The site on this putative shikimate kinase from Myxococcaceae poses a mixed chemical problem: leucine-rich helical surfaces lie beside loops with exposed backbone groups, with charged side chains scattered around them. A binder has to cover the greasy parts without leaving polar groups cut off from both water and a partner. The structures and outcomes here are all computed, and none has been measured in an experiment.

Target sequence: MGAQTVVIAGHRAAGKTRLLPLVSKLLGRPGLDLDAELERRHGRPLRTWVAESPTTFRTAERETLGLLPQGSVVAVGGGFLSHHPEALAGHFTLVVPVTFDTYRERLMADTTRPRLRTDVSLEEELHSLFHEREAMHARVPTISLADFLRGCLAQEPD

Starting minibinder, 87 residues: QKSIKEEYKEIAKFLIEYVRKLFERAKQKGIDNSPKIEKIRKFLKKIENSSDFDDFDDSSDDSDGWEKIFILMILIHELIDELRKNQ

Predicted starting complex, target first:
């Protein structure tokens, strides 16, 4: 049973949570949201955890991916690729694309998320974070959503 | 380097072509006129005639393109489920 885990990655607000059940059903494999698994396993909300103990959160984030069943489809948080590129070794990692304009629009409208940088305006935070992480995403070996879907759908259903 | 808009167009085109192949398989199985497949066919035509695909080149915002991809994936799942139910 050597099916590789599929990691759905990308920026905050890119649509990973919406994509997760669709990929899970397409592959016939369990779909897991890593952030939800972290909350369930540790019994604490992520927004307070990230704010109070960011280093322990990032350690748990990396470690928990390794505890999930082999061959699952796992959606990871918006910072996962930039913090843990090495943790993706041996997995199929796809990145959900999003433009900066869409990312900004969605996140400017969402006032419930904690700030990662409070020393600048929200728009400046979003701009610098997006472009910094985009540059990091370009260095991680990933498969495009288009190539992933072509591979999955090339086989006839039987 | 492909822009994100071009990537959305390529994905949507591929998914629409895949849906059409599934319709051909339904025709070969004699179920292409089932109520569910007819509903999916009508919805695909609405998506294909939507200005959202034509607006990819004219828009600075790609959010509608990603939404159409989600919808096309749902249609594919429904078609596959229907085809498997009649095997």
């Amino acid at each position: 049973m050597g099916a590789q885990t599929v990691v759905i990655a990308g920026h905050r607000a890119a649509g990973k949570t919406r994509l997760l059940p669709l990929v899970s059903k397409l592959l016939g494999r369990p779909g897991l949201d890593l952030d939800a698994e972290l909350e369930r396993r540790h019994g604490r909300p992520l927004r307070t955890w990230v704010a109070e103990s960011p280093t322990t959160f990032r350690t748990a984030e990396r470690e928990t991916l390794g505890l999930l069943p082999q061959g699952s489809v796992v959606a990871v948080g918006g910072g996962f690729l930039s913090h843990h590129p090495e943790a993706l070794a041996g997995h199929f990692t796809l990145v959900v694309p999003v433009t900066f304009d869409t990312y900004r629009e969605r996140l400017m409208a969402d006032t419930t998320r904690p700030r990662l940088r409070t020393d600048v305006s929200l728009e400046e935070e979003l701009h610098s974070l997006f472009h910094e992480r985009e540059a990091m995403h370009a260095r991680v070996p990933t498969i495009s959503l288009a190539d992933f879907l072509r591979g999955c759908l090339a086989q006839e259903p039987d | 380097q492909k822009s994100i808009k071009e990537e959305y167009k390529e994905i949507a085109k591929f998914l629409i072509e895949y849906v059409r192949k599934l319709f051909e398989r339904a025709k070969q199985k004699g179920i292409d006129n089932s109520p569910k497949i007819e509903k999916i066919r009508k919805f695909l035509k609405k998506i294909e005639n939507s200005s959202d695909f034509d607006d990819f080149d004219d828009s600075s915002d790609d959010s509608d393109g990603w939404e159409k991809i989600f919808i096309l994936m749902i249609l594919i799942h429904e078609l596959i489920d229907e085809l498997r139910k009649n095997q």

The binder starts with helix 1 against target residues 97 to 99 and 145 to 153, and helix 3 mainly against target residues 18 to 26. Each step modifies the working design, meaning the best one so far, and is compared with it.

## Step 1: E7K

As a result of E7K, predicted affinity is lost. Binder Glu7, in helix 1, only grazes target Pro97, Ser144, Leu145 and Ala146, yet the lysine variant cannot be placed reliably. The charge reversal may matter, but these light contacts don't show how. Glu7 stays.

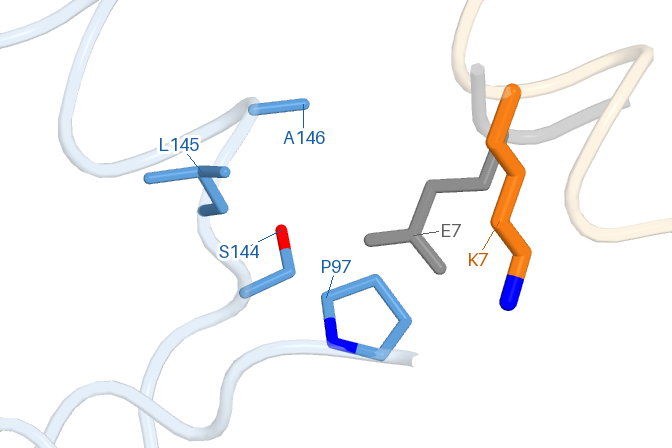
E7K beside target Pro97, Ser144, Leu145 and Ala146, with the old side chain gray, the new one orange and target residues blue. Here and below, any dashes link polar atoms that lie close in one sampled model; the text goes by what most predictions agree on, which may be fewer bonds.

## Step 2: F70Y

F70Y in helix 3 greatly strengthens modelled binding. Both rings rest against target Arg18 and Leu22, so the contacts don't explain the gain. Plausibly, tyrosine keeps the aromatic packing while its hydroxyl suits the polar surroundings of the arginine. Tyr70 joins the working design.

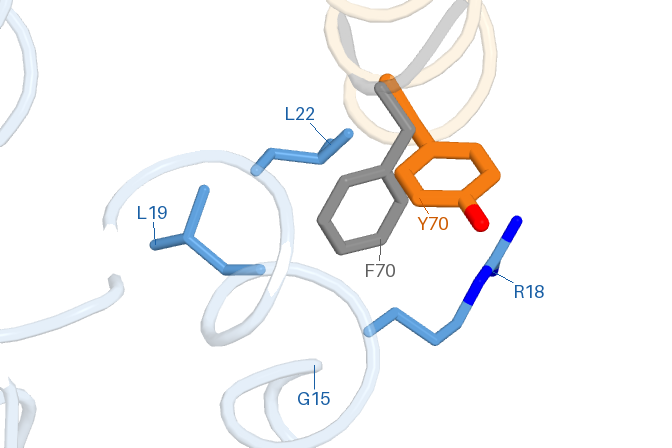
F70Y with target Gly15, Arg18, Leu19 and Leu22.

## Step 3: Y18M

Per the model, Y18M probably lowers affinity a great deal. Binder Tyr18, in helix 1, lies against target Leu153, and with methionine no dependable binding arrangement emerges. A flexible chain may be a poor replacement for a broad, rigid ring, so Tyr18 is kept.

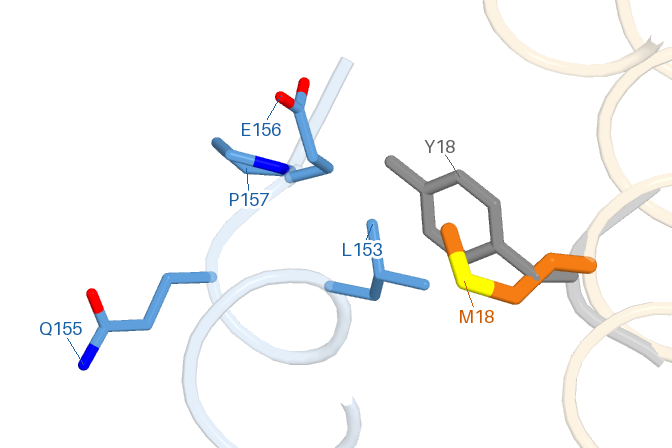
Y18M near target Leu153, Gln155, Glu156 and Pro157.

## Step 4: E7H

Here is the call for E7H: predicted binding is sharply down. Histidine replaces the acid with a mostly neutral ring near target Pro97 and Ser144, and the binder's placement becomes uncertain. This suggests that lysine's positive charge is not the whole problem in step 1. The working design is unchanged.

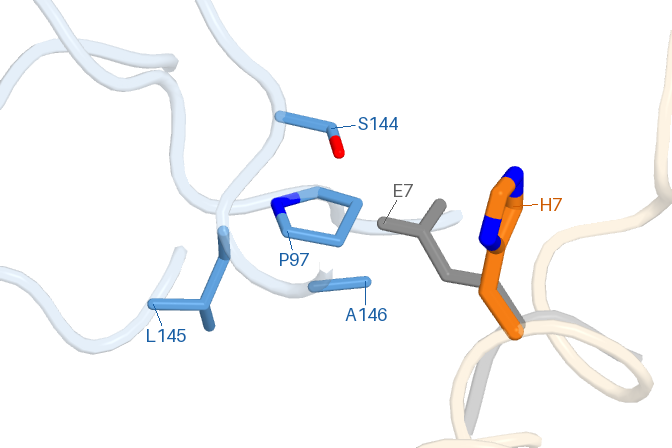
E7H among target Pro97, Ser144, Leu145 and Ala146.

## Step 5: E7I

With E7I, much of the computed affinity is lost. Isoleucine might seem a match for target Leu145 and Ala146, but again the complex is poorly defined. Basic, aromatic and aliphatic replacements all do worse, so Glu7, which stays, may offer something electrostatic or structural that its slight contacts don't reveal.

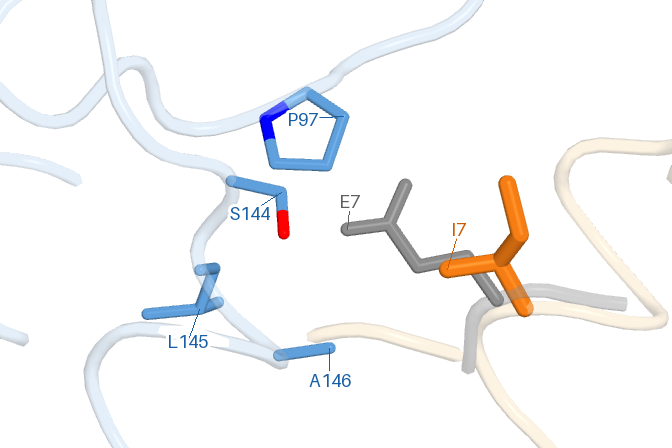
E7I laid onto the earlier design's pose, with target Pro97, Ser144, Leu145 and Ala146.

## Step 6: D81E

D81E in helix 3 weakens predicted binding. Binder Asp81 forms a salt bridge with target Lys25, whereas glutamate finds no lasting partner. The charge is the same, so the extra methylene likely spoils the geometry. Binder Asp62 gains a contact with target Thr102, but the substitution is dropped.

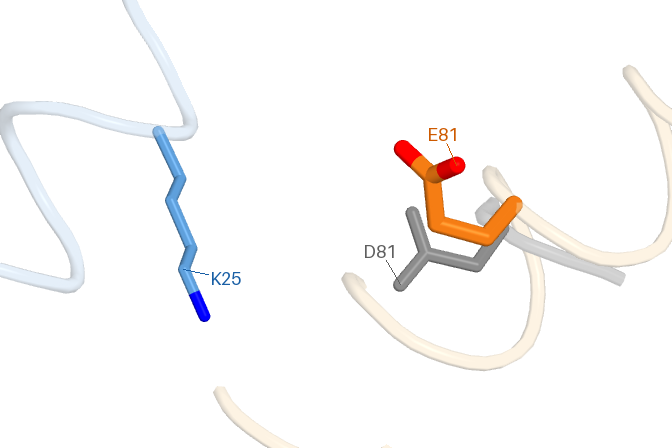
D81E and target Lys25.

## Step 7: F14H and E67Q

The model suggests that F14H with E67Q lowers affinity steeply, and it gives no trustworthy pose. In the working design, binder Phe14 in helix 1 leans on target Arg150 and Leu153, and binder Glu67 in helix 3 pairs with target Arg18. The more polar ring, the neutralized acid or both could be responsible, and neither is kept.

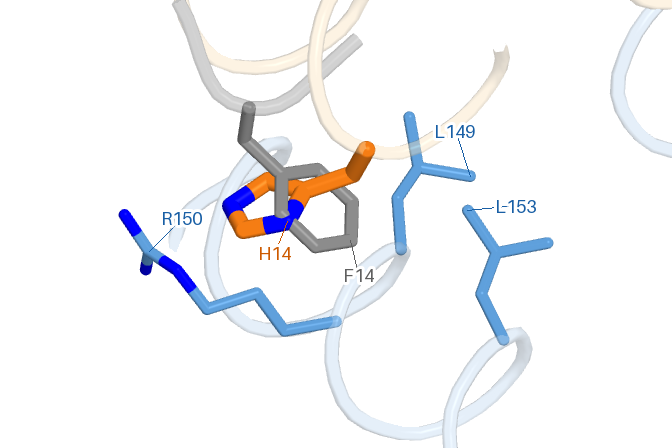
F14H facing target Leu149, Arg150 and Leu153.

## Step 8: E10L

For E10L, the prediction is that binding is down. Binder Glu10, in helix 1, makes a salt bridge with target Arg150, which leucine merely brushes. The likely cost is giving up a charge pair for almost no packing. Glu10 remains.

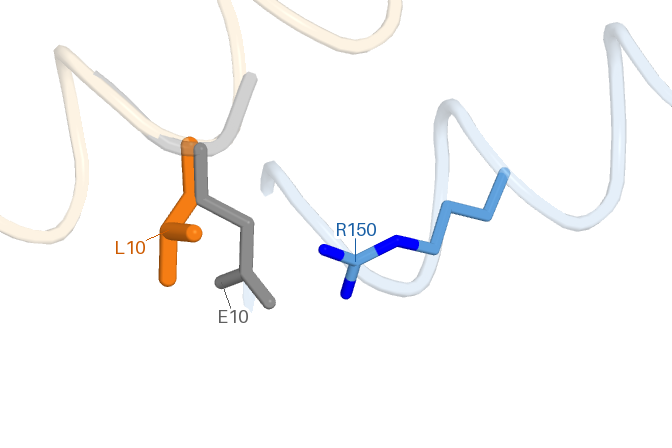
E10L next to target Arg150.

## Step 9: I4L

As a result of I4L, modelled affinity falls. Either side chain, near the start of helix 1, sits against target Pro97, Val98 and Thr99, so the partners alone give no explanation. Isoleucine's branching close to the backbone may fit this loop more closely. Ile4 is retained.

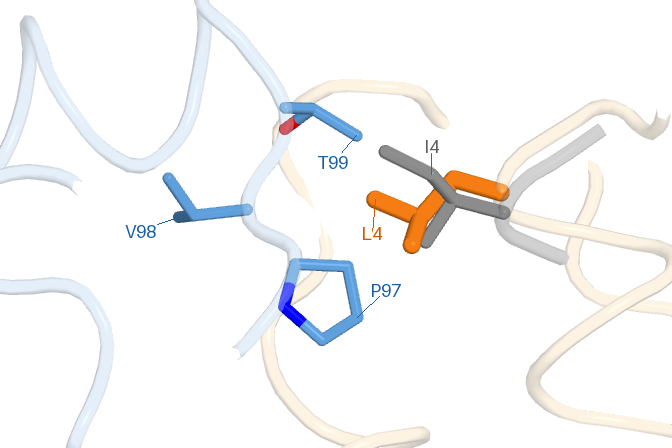
I4L against target Pro97, Val98 and Thr99.

## Step 10: Y8W and S63I

Y8W with S63I leaves predicted binding about as it is. In helix 1, binder Trp8 still touches target Pro97 and adds Leu145, but lacks tyrosine's hydrogen bond to the Pro97 backbone. In the binder's loop, Ser63 skims target Thr102 and Arg106, while Ile63 has no consistent contact.

Elsewhere, binder Arg25 gains a hydrogen bond to the target's Pro157 backbone, and binder Asp62 loses its hold on target Thr99. Gains and losses may cancel, and neither substitution is carried forward.

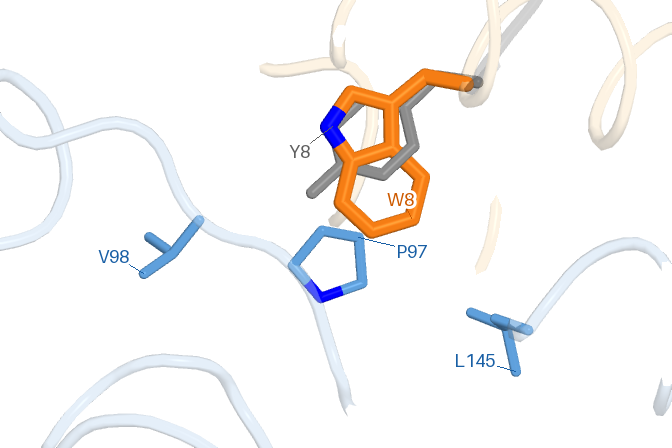
Y8W with target Pro97, Val98 and Leu145.

## Step 11: M73Y

Per the model, M73Y probably lowers affinity severely. Binder Met73, in helix 3, nestles among target Leu19, Leu22 and Leu149, and the tyrosine variant has no convincing docked position. A rigid ring with a polar tip is presumably hard to fit where methionine can bend between leucines. Met73 stays.

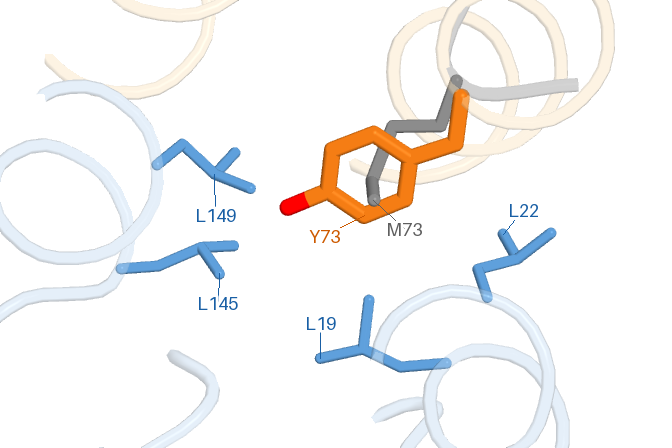
M73Y laid onto the earlier design's pose, with target Leu19, Leu22, Leu145 and Leu149.

## Step 12: E67W

Here is the call for E67W: computed binding is far up. Binder Glu67's salt bridge to target Arg18 disappears, and tryptophan makes no persistent target contact at this stage, so its own contacts don't explain the result.

The binder's loop does change partners. Its Asp61 backbone now hydrogen bonds to target Arg106, its Ser63 to target Thr102, and its Asp64 to the target's Thr99 backbone. Meanwhile, binder Asp62 loses its hydrogen bonds to Thr99, and binder Glu10 its bridge to target Arg150. The bulky ring may help indirectly by shifting how the binder sits. Trp67 enters the working design.

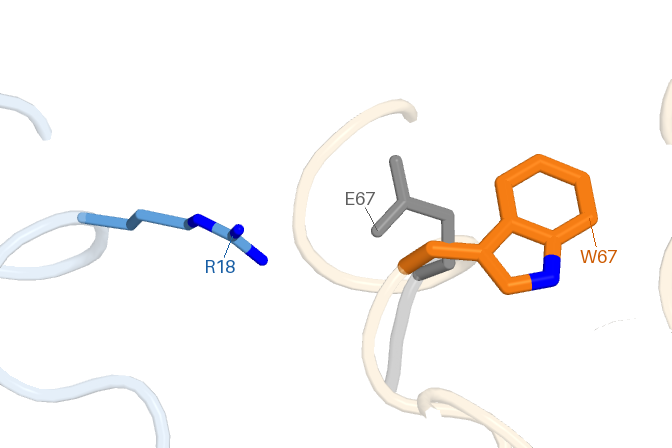
E67W beside target Arg18.

## Step 13: W66Q and I80R

As a result of W66Q and I80R, both in helix 3, predicted affinity is gained. Binder Trp66 lies against target Gly15 and Leu19, whereas Gln66 hydrogen bonds to the target's Ala14 backbone and Arg106. Binder Ile80 has no regular partner, but Arg80 reaches target Glu156 for a salt bridge.

Binder Tyr70 also picks up target Leu19 and a hydrogen bond to the Gly15 backbone, while binder His77 lets go of target Leu22 and Leu26. Both new side chains appear to satisfy polar groups, and the credit cannot be divided between them. Both are carried forward.

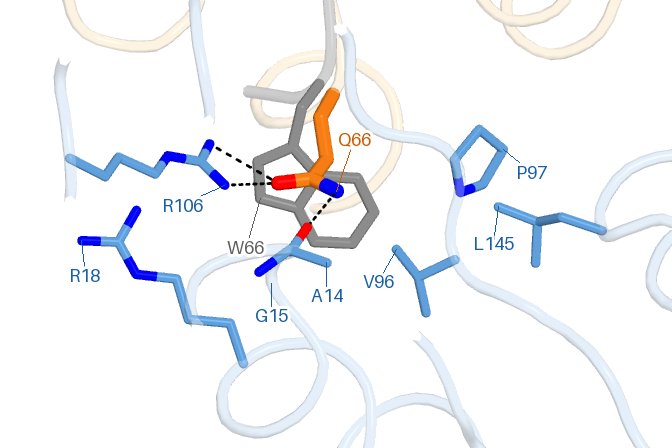
W66Q with nearby target residues including Ala14, Gly15, Arg18 and Arg106.

## Step 14: Q28K

Q28K in helix 1 leaves modelled binding essentially unchanged. Neither glutamine nor lysine engages the target in a sustained way, which probably explains why the added charge matters so little. The working design keeps Gln28.

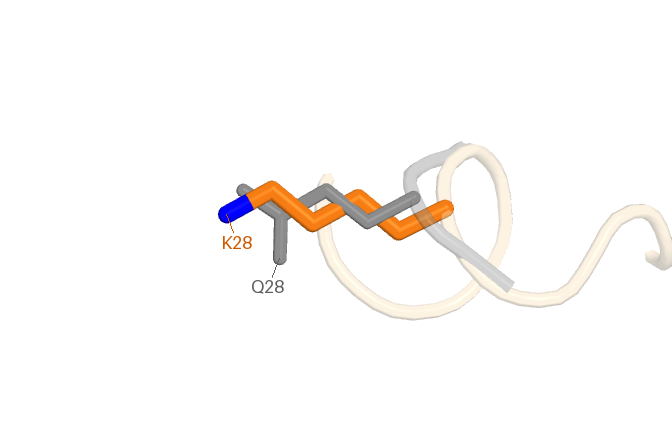
Q28K, with no target residue close enough to be drawn.

## Step 15: Y18W and Q66W

According to the model, Y18W with Q66W probably lowers affinity. Binder Trp18 keeps target Leu153 and adds Leu26, Cys152 and Glu156. Binder Trp66 trades glutamine's hydrogen bonds for packing against target Gly15, Leu19 and Val96.

Binder His77 recovers the contacts it loses in step 13, binder Tyr70 gives up those it gains there, and binder Asp64 stops packing against target Thr102. The lost hydrogen bonds may outweigh the wider packing, though neither tryptophan can be blamed alone. Both are discarded.

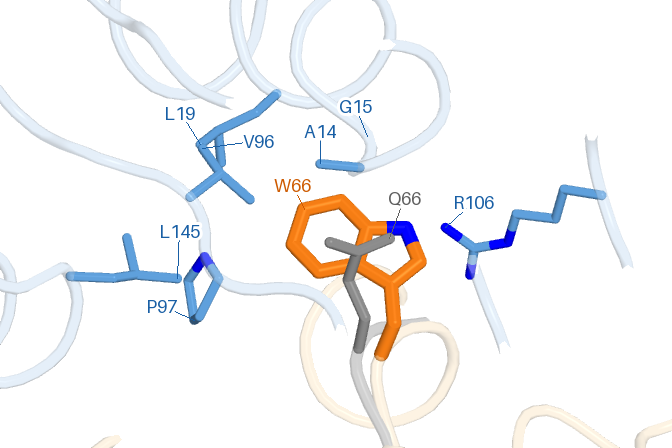
Q66W among target residues including Ala14, Gly15, Leu19, Val96 and Arg106.

## Step 16: D62E and I74G

The call for D62E with I74G is that predicted binding is roughly flat. In the binder's loop, Asp62 now has no stable partner, while Glu62 reaches target Glu105, bringing like charges together. In helix 3, glycine gives up most of binder Ile74's contact with target Leu22. Binder Ser63 also loses its hydrogen bond to target Thr102. The contacts don't explain why all this is tolerated, and neither substitution is adopted.

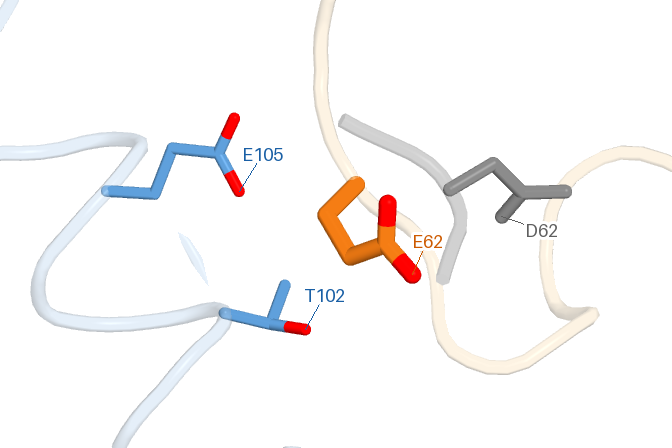
D62E near target Thr102 and Glu105.

## Step 17: Q66H

As a result of Q66H, a great deal of predicted affinity is lost. Binder His66 hydrogen bonds to the target's Pro97 backbone in place of Ala14 and Arg106, and binder Arg25 gains a bond to the target's Asp158 backbone. This single substitution suggests that polarity alone is not enough, and that the reach and geometry of glutamine's amide matter. Gln66 stays.

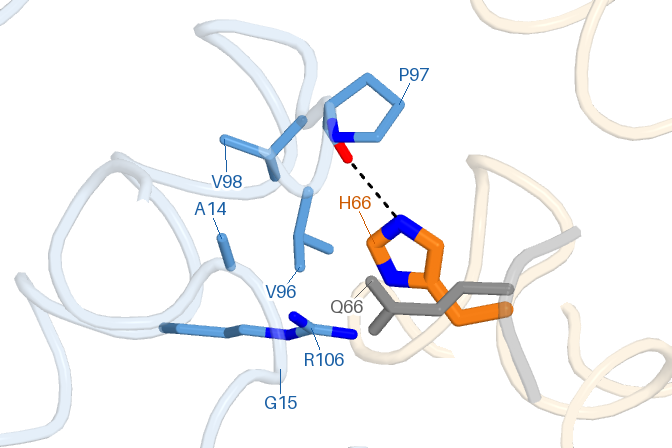
Q66H with target residues including Ala14, Gly15, Pro97 and Arg106.

## What this target wants

The best design overall comes from step 13. It carries F70Y, E67W, W66Q and I80R, and is predicted to bind far better than the start, with a confidently modelled interface.

Final sequence: QKSIKEEYKEIAKFLIEYVRKLFERAKQKGIDNSPKIEKIRKFLKKIENSSDFDDFDDSSDDSDGQWKIYILMILIHELRDELRKNQ

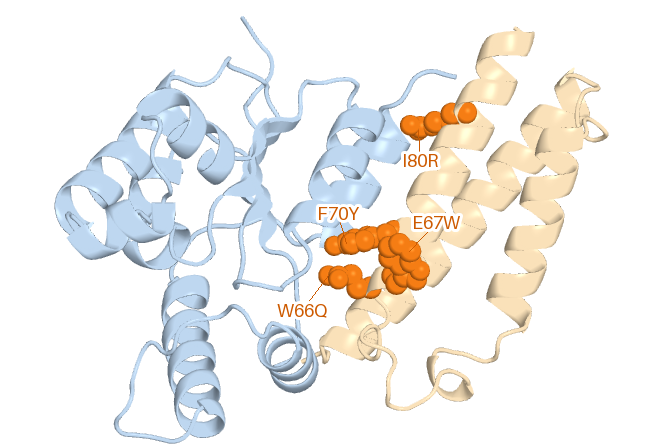
The whole final complex, with the target pale blue, the binder pale orange and side chains that differ from the start as orange spheres.

Along binder helix 1, the predictions favor closely fitted nonpolar and aromatic side chains: Ile4 and Tyr8 on the target's Pro97 loop, Ile11 on target Leu145 and Ala146, and Phe14 and Tyr18 on target Leu153. Along helix 3, they favor flexible Met73 among the target's leucines, and Tyr70, which combines packing with a hydrogen bond to the target's Gly15 backbone. They also prefer tryptophan to glutamate at binder position 67, where the ring rests on target Arg18 in the final complex.

Around this core, the predictions favor polar groups with suitable reach. Binder Gln66 links target Ala14 and Arg106, binder Ser63 and Asp64 engage the target's Thr99 to Thr102 stretch, and binder Arg80 pairs with target Glu156, although its separate benefit is untested.

The predictions argue against replacing binder Glu7 despite its faint contacts, and against leucine at binder position 10, methionine at 18, histidine at 66 and tyrosine at 73. Even the conservative I4L and D81E cost computed affinity, so shape and length appear to matter here alongside chemical class.